Reading a minibinder interface, swap by swap

A lone phenylalanine sits among leucines at the site we are studying, on a greasy helical surface bordered by acidic side chains. It belongs to our target, an HTH dtxR-type domain-containing protein from Halogranum. Every structure and outcome here comes from computation, with no assay behind it.

Target sequence: MTPKVEDCLKAIYYLQDGDIPAASSGIASAIGVKPPTVTTMLQRMDDDGLVHYESYQGARLTERGEKGALKVLRNHRLLELFLTEELGYDWAEVHDEADVLEHHLSETLVKRIEVLLGSPAVDPHGEPIPTAASKFENARHSSR

Starting binder: ISVEGYSPERKAFLFRVASELLAVVERWLADNAAAGNEGTRNFRKMRALRIRDNLLRYLARGGDPRIAEAVMRALQ

Structure prediction before any mutation:
Amino acid sequence: MTPKVEDCLKAIYYLQDGDIPAASSGIASAIGVKPPTVTTMLQRMDDDGLVHYESYQGARLTERGEKGALKVLRNHRLLELFLTEELGYDWAEVHDEADVLEHHLSETLVKRIEVLLGSPAVDPHGEPIPTAASKFENARHSSR
Amino acid sequence: ISVEGYSPERKAFLFRVASELLAVVERWLADNAAAGNEGTRNFRKMRALRIRDNLLRYLARGGDPRIAEAVMRALQ
């Protein structure tokens, strides 16, 4: 799974609403790509079983896609806490720094970061950190 | 980036995590060494270099002569 595909999964996770798919235009805007590019990505992700995509309905995550999104979200939020608490990053900067590396962490390194931080339940913004079991029920996300 | 008041065990564990994360950053930089025309790619490279430099400065404070030497080279 490429970093761009993972960014797309994360965007759909935030933009879909129950059974209501995330609109392709909203996804394109969220990940900073042009509409034809996102259409091609969503078609490929549908073929790979990560999303259900229909050209004028948009996309929603499959169970496999949701698992992928939650894994990246967990990496992102744990990185933000590490950078903020241990390296002294400013709250306003930390999102962009976490975005660079969130796709590149081994499970072993993520676990070490989690242990170092005391197995936190929330990130510096108060957002829930998904568990390693990827069971993230009732995860209404207030990412804005 | 203060570690004063940390137990020796916590300092050692933090140094291990920082070292492993530095390896991730350096691999990313090597994989993305070619400059792209996309502003997003250049922005990400600048962020990665910043993370690398912060991790190197942190590790140099641990007093390891090999790390301190690497930091001096990287900061030139």
């Amino acid at each position: 799974m490429t970093p761009k595909v993972e960014d797309c999964l994360k965007a759909i996770y935030y933009l879909q609403d129950g059974d209501i798919p995330a609109a392709s235009s909203g996804i394109a805007s969220a990940i900073g790509v042009k509409p034809p590019t996102v259409t091609t990505m969503l078609q490929r992700m549908d073929d790979d079983g990560l999303v259900h995509y229909e050209s004028y309905q948009g996309a929603r995550l499959t169970e496999r896609g949701e698992k992928g999104a939650l894994k990246v979200l967990r990496n992102h939020r744990l990185l933000e806490l590490f950078l903020t608490e241990e390296l002294g990053y400013d709250w306003a900067e930390v999102h962009d720094e976490a975005d660079v590396l969130e796709h590149h962490l081994s499970e072993t390194l993520v676990k070490r970061i989690e242990v170092l931080l005391g197995s936190p339940a929330v990130d510096p913004h108060g957002e829930p950190i998904p568990t390693a079991a990827s069971k993230f029920e009732n995860a209404r996300h207030s990412s804005r | 980036i203060s570690v004063e008041g940390y137990s020796p065990e916590r300092k050692a564990f933090l140094f291990r995590v920082a070292s492993e994360l530095l390896a991730v950053v350096e691999r990313w930089l090597a994989d993305n060494a070619a400059a792209g025309n996309e502003g997003t790619r250049n922005f990400r490279k600048m962020r990665a270099l910043r993370i690398r430099d912060n991790l190197l400065r942190y590790l140099a404070r641990g007093g390891d002569p090999r790390i301190a030497e690497a930091v001096m080279r990287a900061l030139q």

The binder has 76 residues, so any higher number below belongs to the target. Its first helix lays Leu14, Val17 and Leu21 around that phenylalanine, Phe82. Its second presents Arg47 and Arg50 to the target's acidic Glu93, Asp96 and Glu97. Each step alters the parent, the best binder so far.

Do Phe13→Tyr, Arg16→His, Val17→Lys and Leu21→Phe push affinity up or down? Result: far down, by prediction. In the parent, Phe13, Val17 and Leu21 cover hydrophobic target residues, while Arg16 sits near the like-charged Arg112. The variant has no reliable pose. Lysine among Phe82, Arg112 and Leu116 is a plausible culprit, but the swaps cannot be separated.

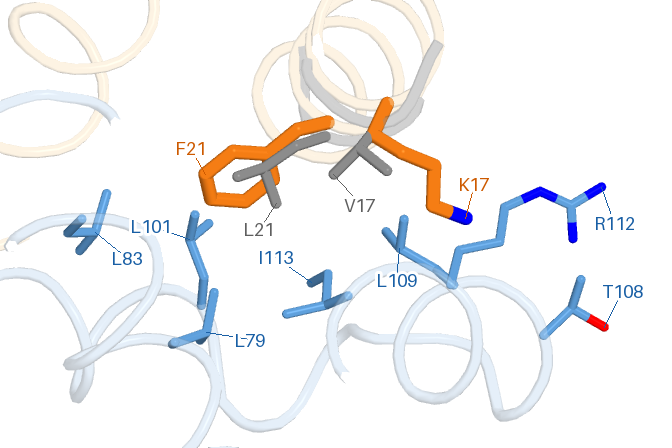
Leu21→Phe and Val17→Lys overlaid on the parent's pose near Leu79, Leu101 and Arg112, with old side chains gray, new ones orange and target residues blue. Dashes in these pictures mark polar contacts in a single prediction; some don't hold up in repeat predictions, and the text doesn't count them.

Would Val17→Lys with Glu20→Trp disrupt binding? Result: yes, severely, in the model. Again no dependable pose emerges. The pair puts a positive charge beside target Arg112 while removing Glu20, its salt-bridge partner, and either could be costly.

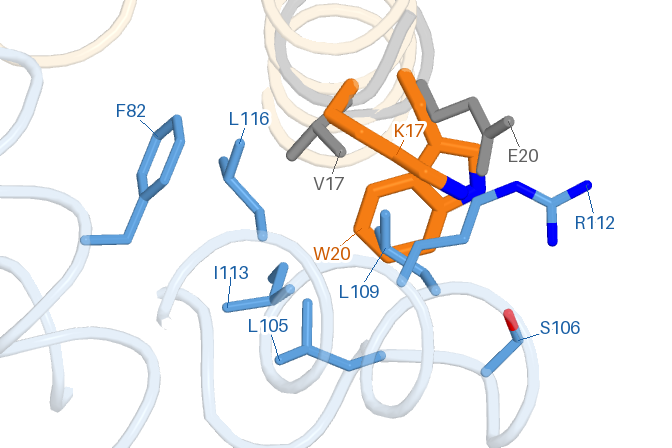
Val17→Lys and Glu20→Trp overlaid on the parent's pose near Phe82, Leu109 and Arg112.

Can we order Leu14→Phe with Arg47→Glu without fear of losing binding? Result: no, predicted binding drops sharply. Leu14 rests against Phe82, Glu86 and Leu116, and Arg47 pairs with Asp96 and Glu97. With no convincing pose to inspect, we can only suspect that glutamate is repelled by those acids.

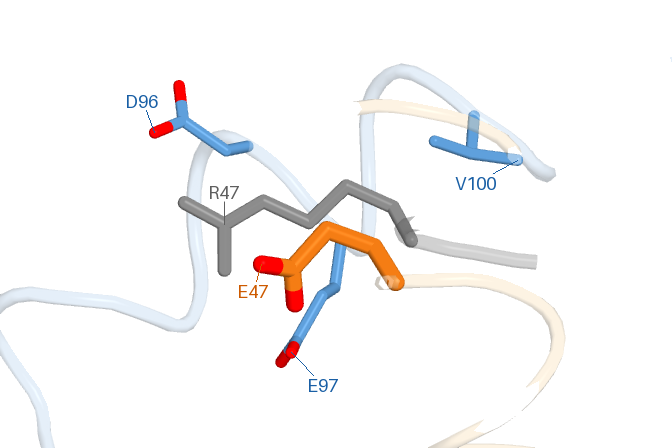
Arg47→Glu beside Asp96, Glu97 and Val100.

Before Arg47→Gln and Arg50→Pro go on the order sheet, do they hurt? Result: yes, modelled binding suffers badly. Gln47 retains only the contact with Val100, and Pro50 merely grazes Glu97. Both positions lose their salt bridges, and proline may also distort the helix.

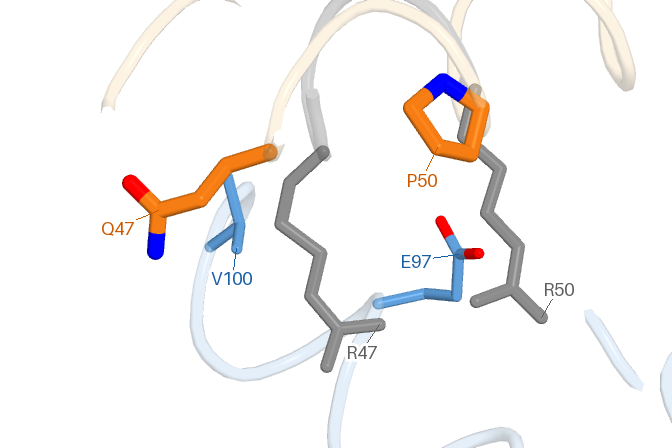
Arg47→Gln and Arg50→Pro near Glu97 and Val100, with the old binder overlaid on the new pose.

How does Leu14→Ser affect the favourability of binding? Result: it goes up in the prediction. Serine gives up Phe82, stays against Leu116 and hydrogen-bonds to Glu86, as binder Tyr58 now does too. A small hydroxyl side chain seems to suit this acidic edge. The variant becomes the parent.

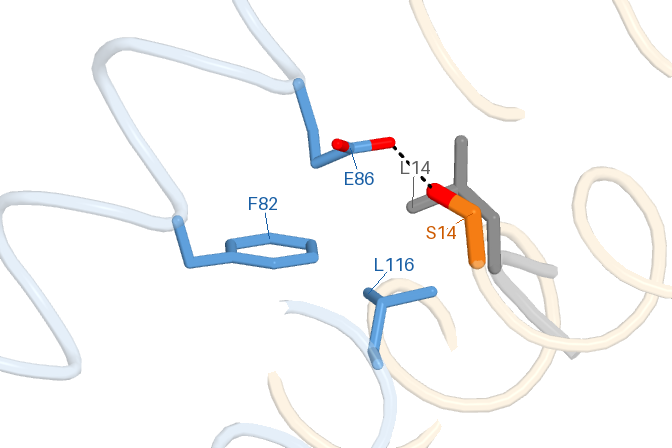
Leu14→Ser beside Phe82, Glu86 and Leu116.

Which way do Ile1→Leu, Glu20→Ile, Val24→Asn and Arg50→Asn move affinity? Result: steeply down, as computed. No trustworthy pose remains. Ile1 had no steady partner, but the other swaps remove charges paired with Arg112, Glu93 and Glu97 and turn the contact with His104 polar. The losses may add up.

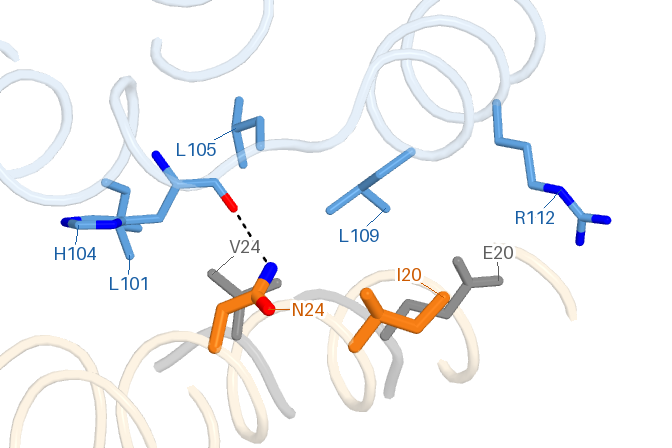
Val24→Asn and Glu20→Ile near His104, Leu109 and Arg112.

Would Arg47→Lys with Leu55→Phe disturb the complex? Result: yes, predicted binding is greatly weakened. The model cannot place this binder confidently. Lysine keeps the charge but lacks arginine's broad hydrogen-bonding group for Asp96, and phenylalanine may crowd Leu87, where Leu55 rested.

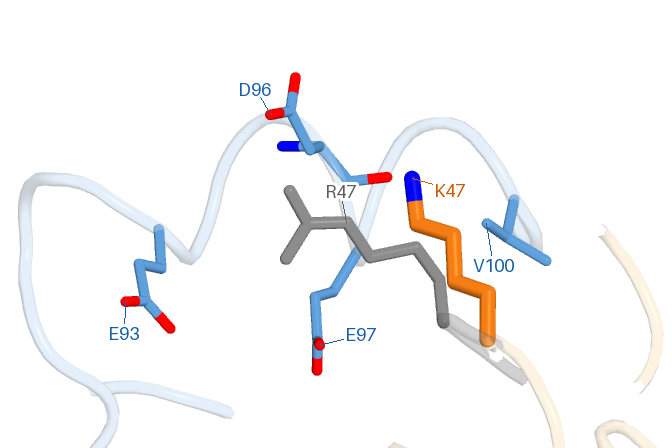
Arg47→Lys overlaid on the parent's pose near Asp96, Glu97 and Val100.

Is Val17→Leu with Leu21→Phe a safe order? Result: no, binding is expected to drop. Both larger residues keep their partners, and they add Ile113 and Leu105 respectively. Yet binder Arg10 loses its hydrogen bond to the Leu116 backbone, and Arg50 its salt bridge to Glu93. Extra bulk in the centre may unsettle the edges.

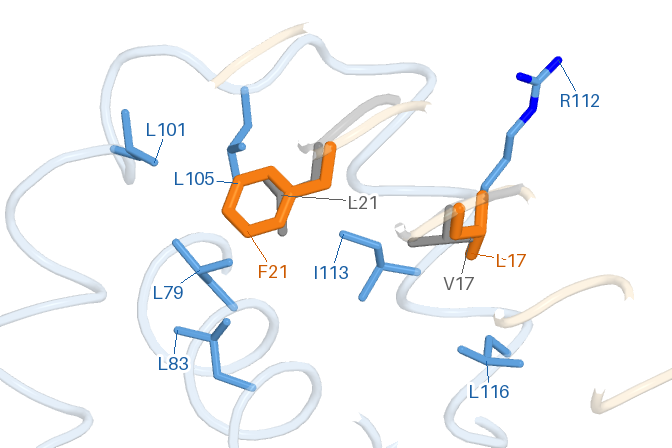
Leu21→Phe and Val17→Leu among Leu79, Leu105, Ile113 and Leu116.

Do Leu21→Trp and Tyr58→Glu harm binding? Result: yes, heavily, the model suggests. It finds no settled pose. Tryptophan may overfill the space among Leu79, Phe82 and Leu101, while glutamate replaces a hydrogen bond to Glu86 with a like charge.

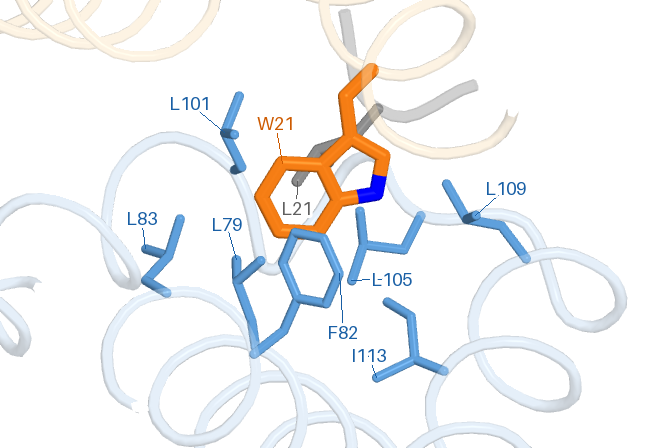
Leu21→Trp overlaid on the parent's pose among Leu79, Phe82 and Leu101.

What do Ser2→Asn, Ser14→Leu, Arg47→Ser and Ile51→Thr do to the favourability of binding? Result: the predicted fall is large. Position 2 stays out of contact, and Leu14 regains Phe82 but forfeits the hydrogen bond to Glu86. Ser47 scarcely reaches the acids, and Thr51 hydrogen-bonds to Glu97 but leaves Leu101. Undoing the earlier gain probably compounds these second-helix losses.

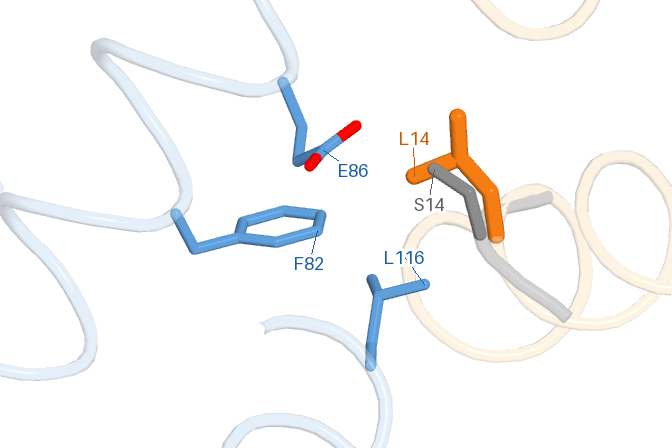
Ser14→Leu beside Phe82, Glu86 and Leu116.

Does Arg47→Leu alone send affinity up or down? Result: down, by prediction. The salt bridge to Asp96 disappears and the binder shifts, leaving the Leu47 backbone hydrogen-bonded to Tyr89. Arg50 also loses Glu97. This isolated swap suggests that Arg47 helps hold the helix in register.

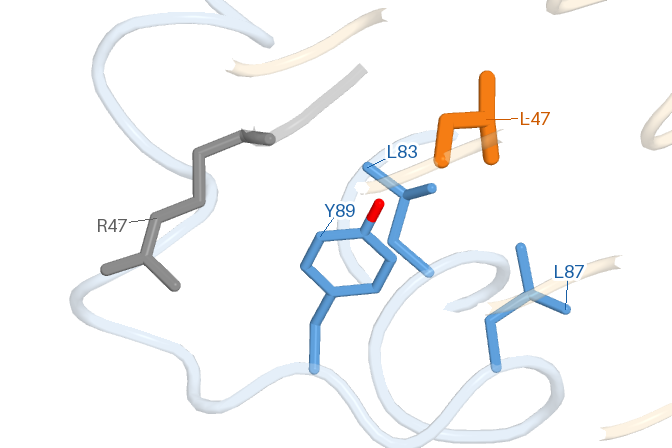
Arg47→Leu near Leu83, Leu87 and Tyr89, with the old binder overlaid on the new pose.

Would Arg16→Gln with Arg50→Phe disrupt binding? Result: no, modelled binding looks undisturbed. Gln16 removes a like charge near Arg112, and Phe50 exchanges salt bridges for packing against Tyr89 and Glu97. Gains and losses may cancel, and the parent stays.

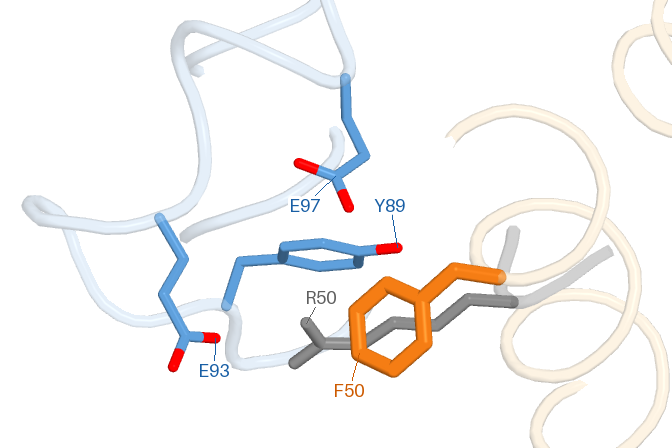
Arg50→Phe beside Tyr89, Glu93 and Glu97.

Can we order Tyr6→Thr with Arg44→His without worry? Result: yes, binding is expected to hold steady. In this parent, position 6 has no steady partner and position 44 only brushes Val100. The same holds after the swaps, which are not kept.

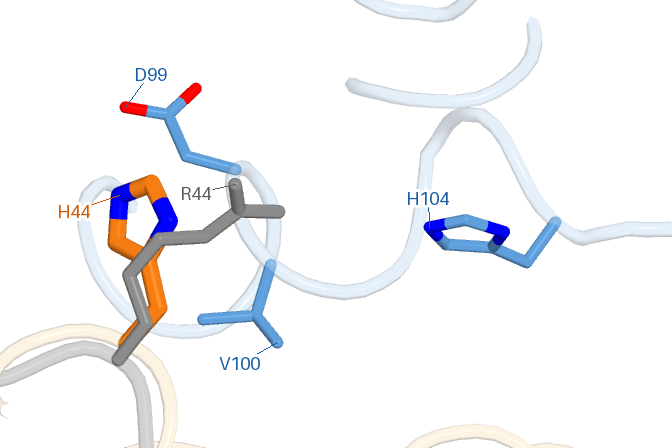
Arg44→His near Asp99, Val100 and His104.

Would ordering Phe13→Leu with Arg50→Lys cost us binding? Result: no, the prediction is essentially neutral. Leu13 lets go of Arg112 but still covers Val115 and Leu116, and Lys50 preserves the salt bridges to Glu93 and Glu97. The main chemistry seems conserved, and the parent stands.

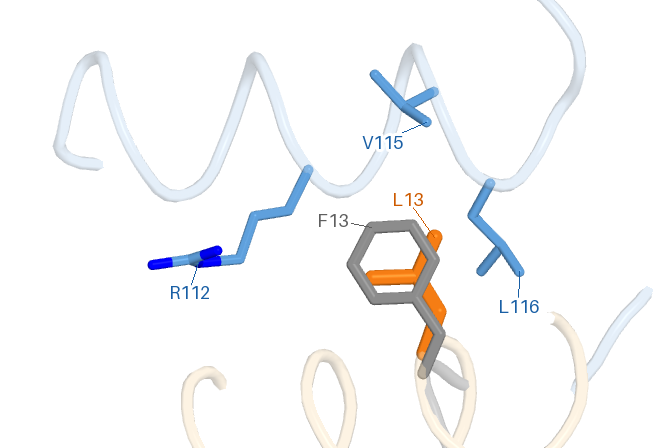
Phe13→Leu against Arg112, Val115 and Leu116.

How is favourability affected by Arg10→Lys, Ala18→Leu, Ala48→Gly and Ile51→Leu? Result: it falls a long way in the model. Lys10 loses arginine's links to Glu86 and the Leu116 backbone. Leu18 gains packing on Phe82 and Leu87, Gly48 hardly meets the target, and Leu51 keeps Leu101 while its backbone bonds to Tyr89. The lost polar links and a helix-loosening glycine may outweigh the new packing.

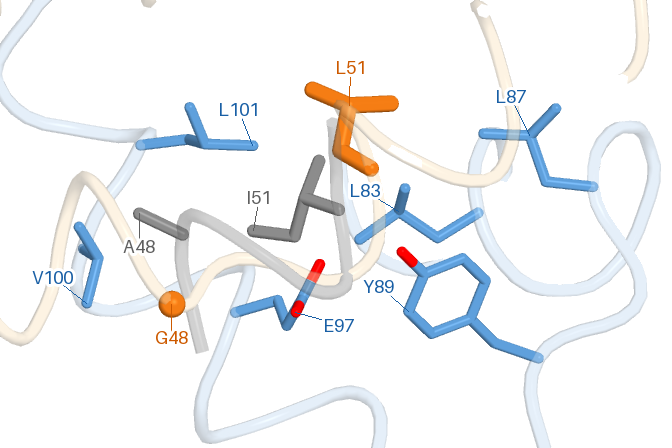
Ile51→Leu and Ala48→Gly near Tyr89, Glu97, Val100 and Leu101.

Do Arg50→His and Ile51→Phe raise or lower affinity? Result: neither, it seems from the prediction. His50 hydrogen-bonds to Glu97 in place of the salt bridges, and Phe51 extends to Leu83, but Arg47 loses its pairing with Asp96. The trade looks even, so we keep the parent.

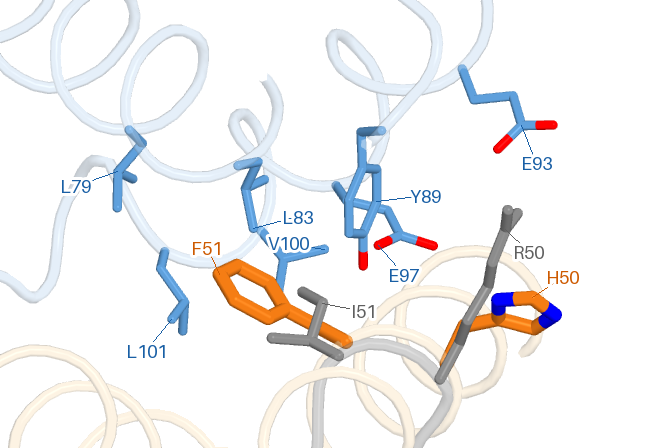
Ile51→Phe and Arg50→His near Leu83, Glu97 and Leu101.

Would Ala48→Val with Ile51→Val disrupt binding? Result: no, the pair enhances predicted binding. Ala48 only skimmed Val100, whereas valine nestles against both Val100 and Leu101. The smaller Val51 still meets Glu97 and Leu101. Moving bulk along the helix may improve the fit, though neither swap is tested alone. Both carry forward.

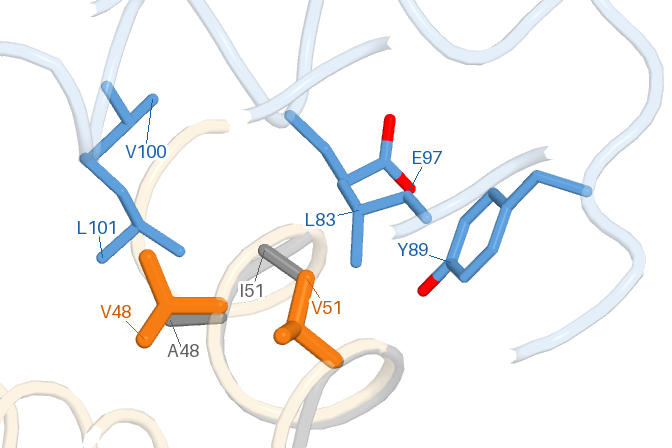
Ile51→Val and Ala48→Val beside Glu97, Val100 and Leu101.

Can we safely order Ile1→Met, Phe43→Tyr, Leu49→Val and Gly62→Leu? Result: yes, binding is predicted to improve. None of these positions had a steady partner in the parent. Now Met1 lies against Glu85 and Glu86, and Tyr43 hydrogen-bonds to Asp96, while Val49 and Leu62 remain out of contact. These new rim contacts may explain the gain, even though Ser14 loses its partners and Arg47 releases Asp96. All four swaps enter the parent.

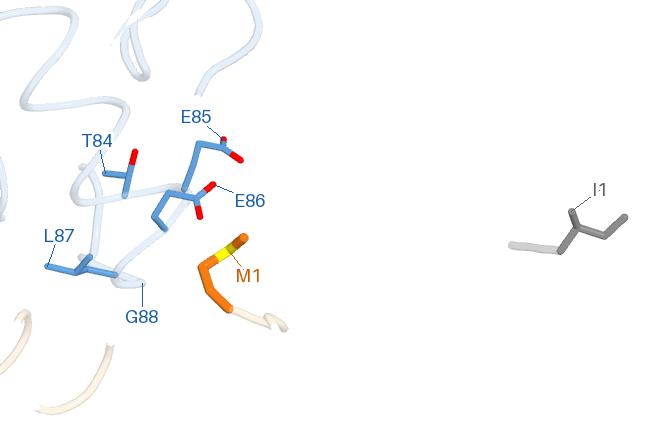
Ile1→Met near Glu85 and Glu86, with the old binder overlaid on the new pose.

Before we list Glu20→Trp, Val24→Pro, Arg47→Lys and Tyr58→Lys, do they hurt? Result: yes, computed binding suffers greatly. Trp20 still touches Arg112 but cannot form a salt bridge, and Pro24 stays by His104 but may kink its helix. Lys47 leaves Glu97 for Val100, and Lys58 leaves Glu86 to lie against Leu87 and Tyr89. The binder shifts, plausibly because so many polar anchors go at once.

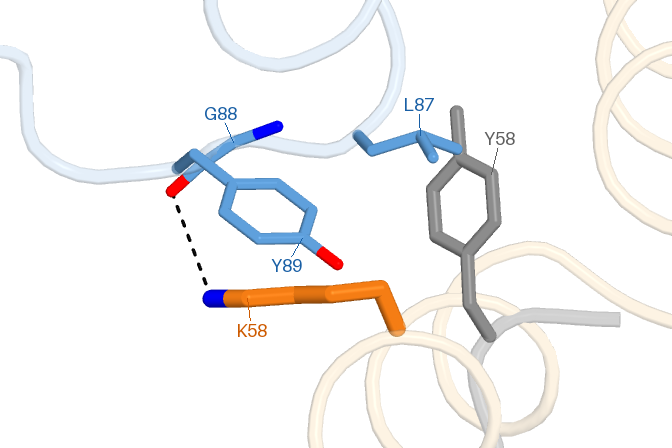
Tyr58→Lys near Leu87, Gly88 and Tyr89, with the old binder overlaid on the new pose.

The best design is therefore the last parent, carrying Ile1→Met, Leu14→Ser, Phe43→Tyr, Ala48→Val, Leu49→Val, Ile51→Val and Gly62→Leu. Its interface is confidently modelled, and it is predicted to bind far better than the start.

Final binder: MSVEGYSPERKAFSFRVASELLAVVERWLADNAAAGNEGTRNYRKMRVVRVRDNLLRYLARLGDPRIAEAVMRALQ

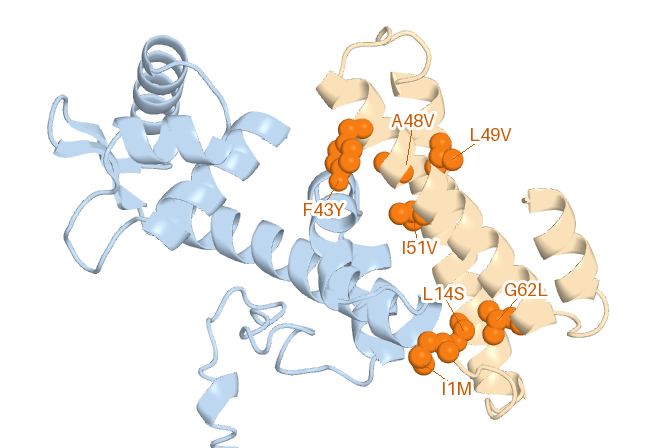
The final complex, with the target pale blue, the binder pale orange and side chains that differ from the start as orange spheres.

What does this target want? The predictions favor modest hydrophobic side chains in the centre: binder Val17 against Ile113 and Leu116, Leu21 against Leu79 and Phe82, and valines at 48 and 51 against Leu101. Around them, they favor matched polar partners: Arg10 and Tyr58 for Glu86, Glu20 for Arg112, Tyr43 for Asp96 and, most consistently, Arg47 for the acidic patch around Glu97. Serine is preferred to leucine at 14, although its hydrogen bond does not persist in the final model. Position 13 accepts phenylalanine or leucine, and position 50 tolerates several kinds of side chain.

The predictions disfavor replacing Arg47, even with lysine, as well as lysine at 17, aromatic bulk at 21, losing the acid at 20 and proline within either helix. Only Arg47→Leu tests one of these warnings alone, so the rest remain inferences from combined swaps.